Q: What are the two sequences?

A: The target, a DUF98 domain-containing protein from Aquificota, or possibly one domain of it: MGIFIEDLLNFGNLIDAELEIRLTGEELGKAYPDLNFDIRDGILRILTRKKVLFMSKSQEIRLSDADCTVRKDRETSRQWAFFKMLSRDGLEQVQKLEGFSREGEYLGIDVMKAVVLTDTYEKIPRQFRDKLLISRCKIGRDYLSVFFRFEK

The starting minibinder, 90 residues long: SERAREVRRRLRRLIRALRRLRRRLRELIAAGAISEEQLIRIYMFAFQAVNRFLRESRESGALSESDIEELYSELRKLTRLVMDFERQNQ

Q: Where do they meet?

A: The binder's first helix lies against target Ile5, Leu8 and Leu9. Its second crosses target Leu19, Glu20 and Phe150 and, together with the third, covers the stretch from Lys123 to Phe128. Every structure and binding verdict here is computed, not measured.

Q: The first round brings p.Arg55His and p.Glu86Met into the binder. What happens?

A: The pair is predicted to be helpful and enters the parent sequence. His55 gives up arginine's salt bridge to target Glu20 but still touches Arg22, probably with less charge repulsion. Position 86 moves from target Gln127 to Phe128, a natural partner for methionine. Either could explain the gain.

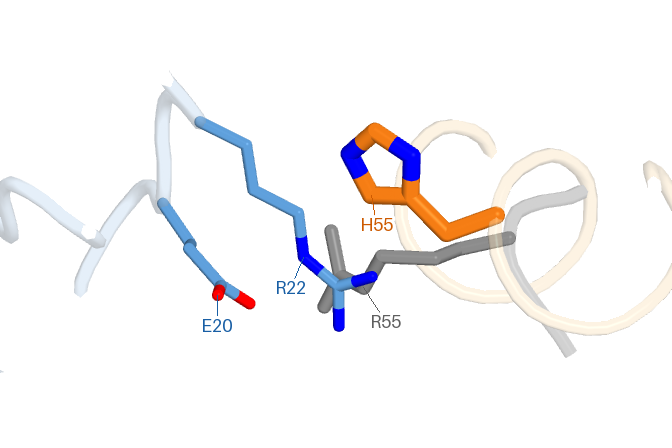
p.Arg55His beside target Glu20 and Arg22, with the old side chain gray, the new one orange and target residues blue. Throughout, dashed lines are the polar contacts of just the one model drawn; the description keeps to bonds found in a majority of the models.

Q: What about p.Arg24Asp with p.Phe45Ile?

A: They come out behind in the prediction and are dropped. Position 24 only grazes the target either way. Phe45 rests on target Ile3, whereas Ile45 meets Leu8 and Ala17 and the binder shifts, so the ring may help seat it.

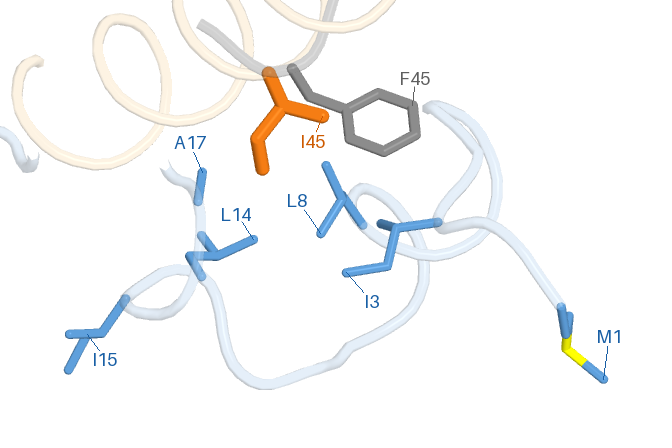
p.Phe45Ile among target Ile3, Leu8 and Ala17.

Q: And p.Leu21Ile, p.Tyr43Trp and p.Phe47Lys?

A: The set is predicted to be very harmful. No reliable pose emerges, so the parent sequence stays. In it, Leu21 touches target Ile5, Tyr43 touches Pro125 and Phe128, and Phe47 nestles among Leu19, Thr120, Lys123 and Ile124. Burying a charge there, near another lysine, is a plausible culprit, though not isolated.

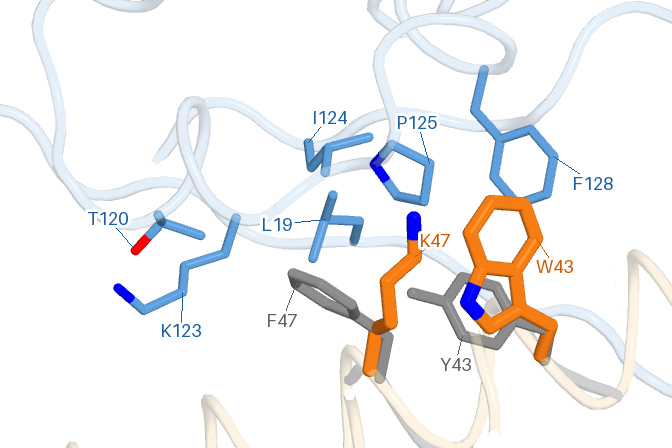
p.Phe47Lys and p.Tyr43Trp laid onto the earlier pose, near target Leu19, Lys123, Ile124 and Phe128.

Q: How do p.Ile34Lys and p.Tyr43Trp fare?

A: They come out ahead in the prediction, and both are kept. Lys34, in a loop, hydrogen-bonds to the backbone of target Leu9, where isoleucine has no lasting contact. Trp43 retains target Pro125 and Phe128 and adds Leu19 and Ile124, suggesting that the larger ring fills this hydrophobic patch better.

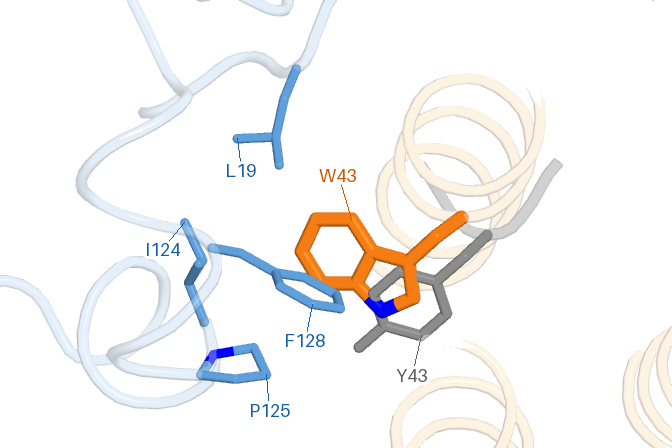
p.Tyr43Trp against target Leu19, Ile124, Pro125 and Phe128.

Q: What follows from p.Leu21Lys and p.Glu36Asp?

A: The prediction puts them behind, and neither stays. Lys21 loses leucine's hold on target Ile5 and Leu9, and the shorter Asp36 loses the salt bridge to target Lys131. The binder shifts, and its Arg24, Leu25 and Leu28 all leave target Leu9.

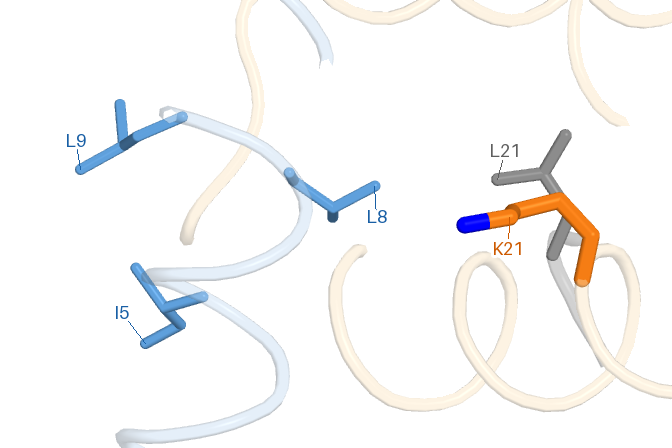
p.Leu21Lys near target Ile5, Leu8 and Leu9.

Q: Suppose the substitutions are p.Arg20Glu and p.Met44Phe?

A: That combination is predicted to be harmful and is discarded. Glu20 on the binder settles against target Ile5, which arginine only brushes. Phe44 keeps target Leu132 and Phe150 but trades Ala17, Glu18 and Arg149 for Leu19, which binder Trp43 loses. Flexible methionine may fit this space better.

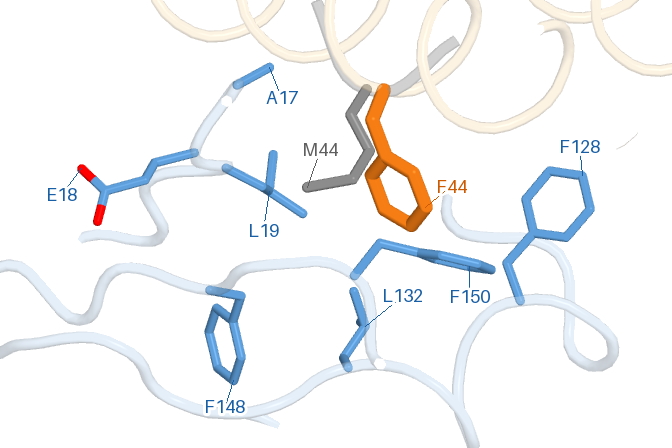
p.Met44Phe among target Ala17, Leu19, Leu132 and Phe150.

Q: What do p.Trp43Tyr and p.Met83Trp do?

A: They come out far behind in the prediction, leaving the parent sequence in place. Tyr43 lets go of target Leu19 and Ile124. Trp83 keeps only target Gln127, losing Pro125 and Phe128, perhaps because it is too bulky to lie where methionine does.

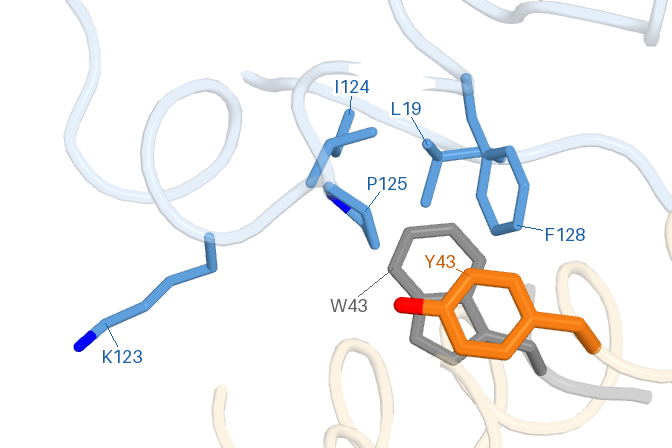
p.Trp43Tyr beside target Leu19, Ile124, Pro125 and Phe128.

Q: How about p.Trp43Asp, p.Phe45Tyr and p.Gln48Leu?

A: These are predicted to be severely harmful and are rejected. The complex is too uncertain to show new contacts. Aspartate offers a charge to the greasy patch Trp43 covers, tyrosine adds a hydroxyl where Phe45 meets target Phe4 and Leu8, and leucine cannot make Gln48's hydrogen bond to the target Glu20 backbone. All could contribute.

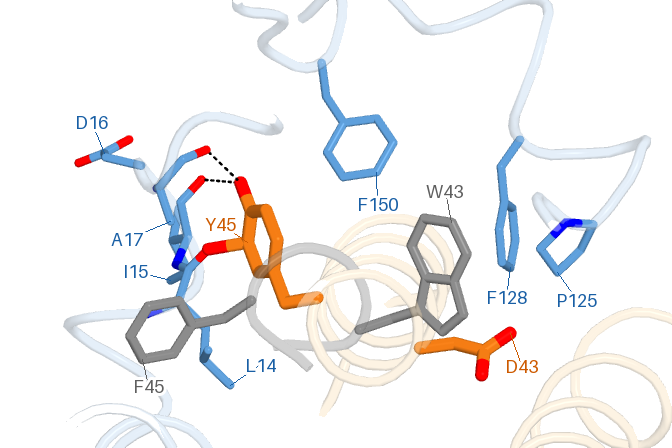
p.Phe45Tyr and p.Trp43Asp with target Leu14, Ala17, Pro125 and Phe128.

Q: And p.Gln38Ile with p.Trp43Tyr?

A: This variant comes out behind in the prediction and is set aside. Ile38 leaves target Asn13 and scarcely reaches Leu14, while Tyr43 again misses Leu19 and Ile124. Both returns to tyrosine lose ground, which points to tryptophan's reach.

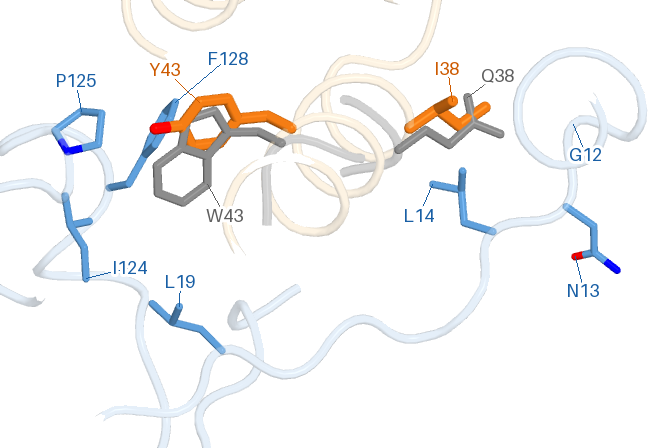
p.Trp43Tyr and p.Gln38Ile with target Asn13, Leu14, Leu19 and Ile124.

Q: What comes of p.Lys34Leu and p.Tyr72Gln?

A: They are predicted to be harmless, but with no gain they are not adopted. Leu34 forfeits the hydrogen bond to target Leu9, and Gln72 only skims target Lys123, on which tyrosine rests. Neither contact seems essential, though a new hydrogen bond from binder Gln48 to target Glu20 may compensate.

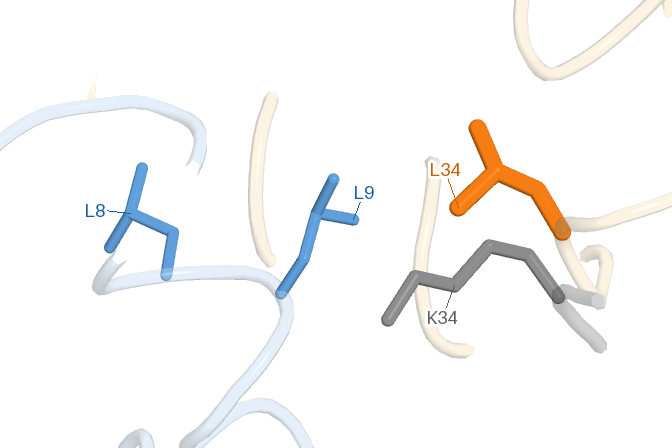
p.Lys34Leu near target Leu8 and Leu9.

Q: And p.Arg20Asp with p.Tyr72Asp?

A: The prediction is about level, so the parent sequence stands. Position 20 loses its faint touch on target Gly2 and Ile5. Asp72 swaps packing against target Lys123 for a salt bridge to it, apparently an even trade.

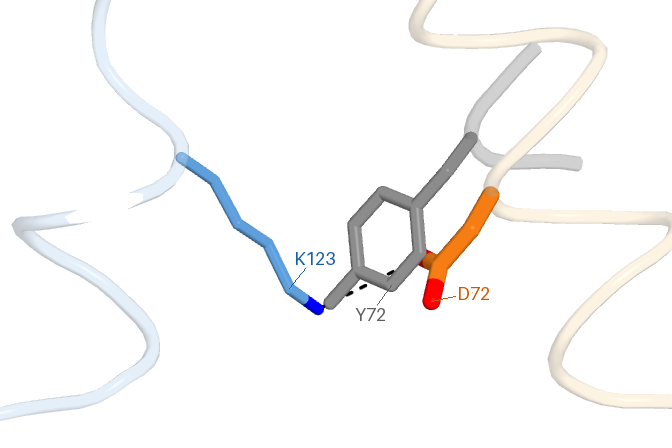
p.Tyr72Asp beside target Lys123.

Q: What is the effect of p.Gln48Arg and p.Ala49Tyr?

A: The pair is predicted to be strongly harmful and goes no further. Tyr49 gains packing on target Met1, but Arg48 barely reaches target Glu18. Binder positions 48 and 51 both lose their hydrogen bonds to the target Glu20 backbone, suggesting that the larger side chains unseat the helix.

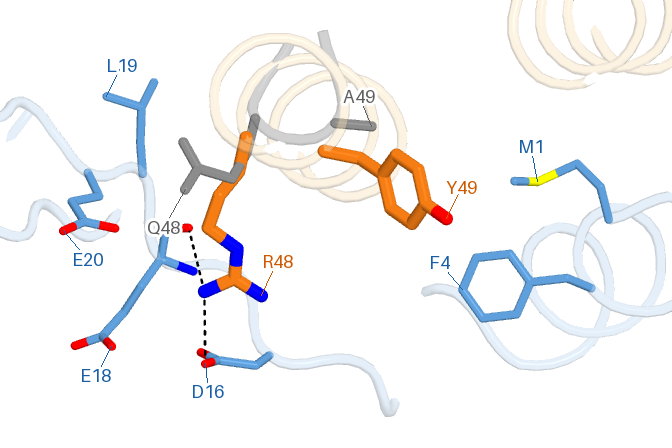
p.Gln48Arg and p.Ala49Tyr near target Met1, Glu18 and Glu20.

Q: What if p.Lys34Leu, p.Gln48Arg and p.Tyr72Asp come together?

A: They come out behind in the prediction and are not kept. Leu34 leaves target Leu9, and Asp72 pairs with target Lys123, but each also appears in a neutral round. Suspicion falls on Arg48: it touches target Glu20, yet both hydrogen bonds to that backbone vanish again.

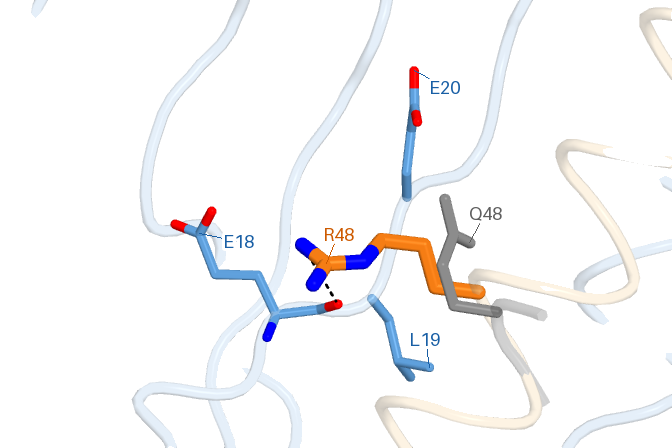
p.Gln48Arg beside target Glu18, Leu19 and Glu20.

Q: How do p.Tyr72Phe, p.Thr79Ala and p.Met83Ile turn out?

A: The trio is predicted to be helpful and joins the parent sequence. Phe72 still lies against target Lys123. Ala79 and Ile83 both release target Pro125 while keeping Phe128, and Ile83 also keeps Gln127. The contacts do not explain the gain, though shedding hydroxyls and adding helix-friendly alanine might help.

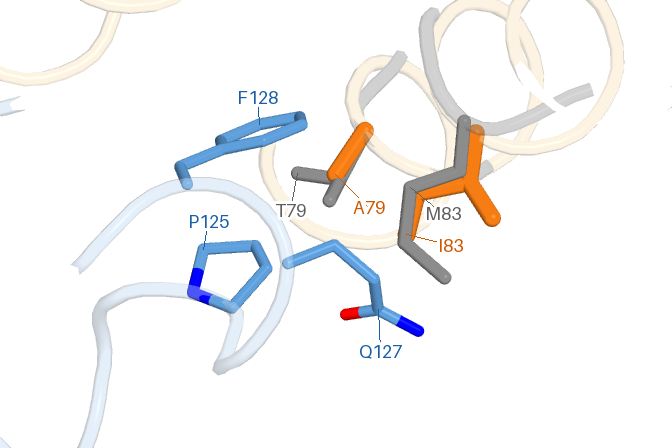
p.Met83Ile and p.Thr79Ala near target Pro125, Gln127 and Phe128.

Q: What about p.Lys34Thr and p.Trp43Phe?

A: In the prediction they fall behind, so both are dropped. Thr34 loses the hydrogen bond to target Leu9. Phe43 holds target Pro125 and Phe128 but not Ile124. Since that hydrogen bond seems dispensable elsewhere, the smaller ring is the likelier cause.

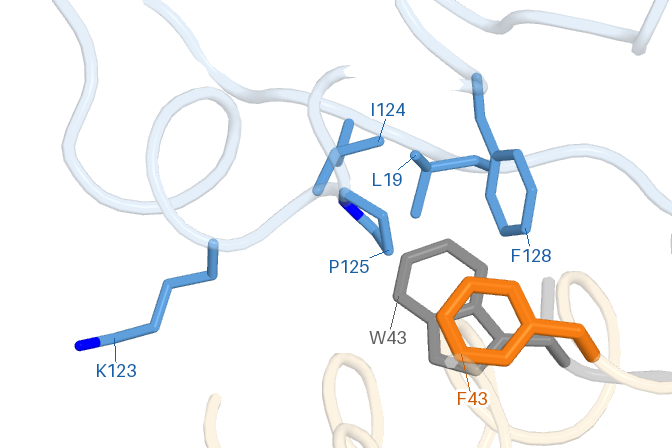
p.Trp43Phe against target Ile124, Pro125 and Phe128.

Q: And p.Ile42Thr with p.Phe45Val?

A: These are predicted to be harmless, without displacing the parent sequence. Thr42 moves from target Leu8 to Phe11, and Val45 trades phenylalanine's packing on target Phe4 and Leu8 for glancing contacts. New packing by binder Leu28 and Arg41 may offset that, so the ring at 45 is not always needed.

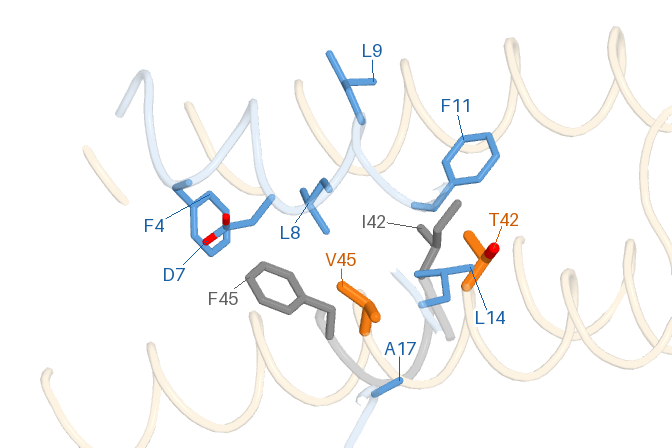
p.Phe45Val and p.Ile42Thr among target Phe4, Leu8 and Phe11.

Q: What happens with p.Met44Phe, p.Asn51Val and p.Phe72Trp?

A: They come out behind in the prediction and are discarded. Phe44 gains target Ile124 and Phe128 but again loses Ala17 and Arg149. Valine cannot replace Asn51's hydrogen bond to the target Glu20 backbone, while Trp72 stays on target Lys123. The blame cannot be divided.

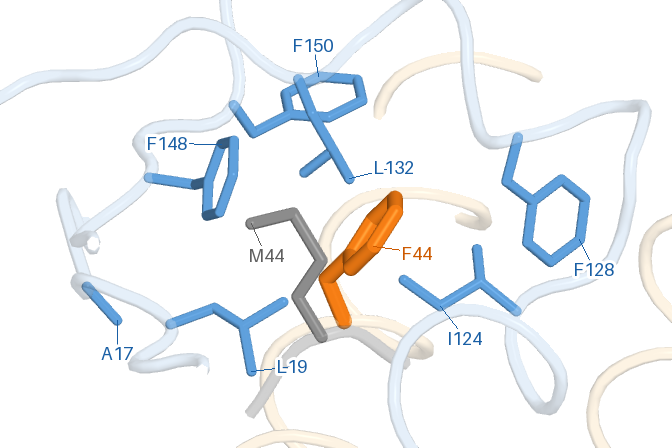
p.Met44Phe among target Ala17, Ile124, Phe128 and Phe150.

Q: Which design is best overall?

A: The one carrying p.Ile34Lys, p.Tyr43Trp, p.Arg55His, p.Tyr72Phe, p.Thr79Ala, p.Met83Ile and p.Glu86Met. It comes out far ahead of the start in the prediction, with a confidently modelled interface.

Its sequence: SERAREVRRRLRRLIRALRRLRRRLRELIAAGAKSEEQLIRIWMFAFQAVNRFLHESRESGALSESDIEELFSELRKLARLVIDFMRQNQ

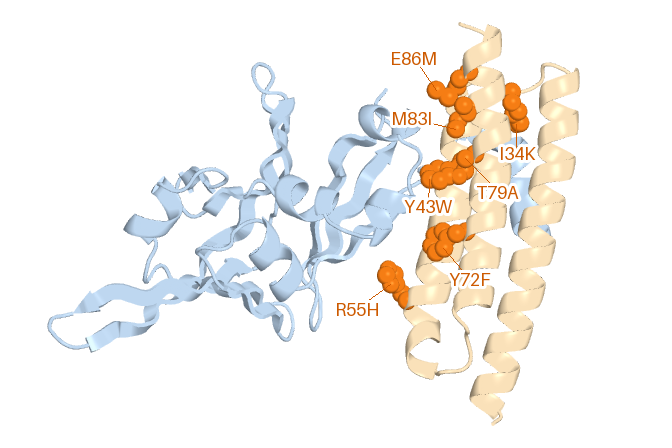
The final complex, target pale blue and binder pale orange, with side chains that differ from the start as orange spheres.

Q: What does this target want from a binder?

A: The predictions favor a hydrophobic middle helix: tryptophan at 43 against target Ile124, Pro125 and Phe128, methionine at 44 by Leu132 and Phe150, and phenylalanine at 47 by Leu19. Beside these, they favor the amides Gln48 and Asn51 bonding to the target Glu20 backbone. On the flanks, they favor Leu21 on target Ile5 and Leu9, and modest nonpolar side chains at 79, 83 and 86 around Phe128. Binder positions 20, 34 and 72 look more tolerant.

Since substitutions come in groups, the cautions are inferences: avoid charges at 21, 43 and 47, smaller rings at 43, phenylalanine at 44, arginine at 48 and tryptophan at 83.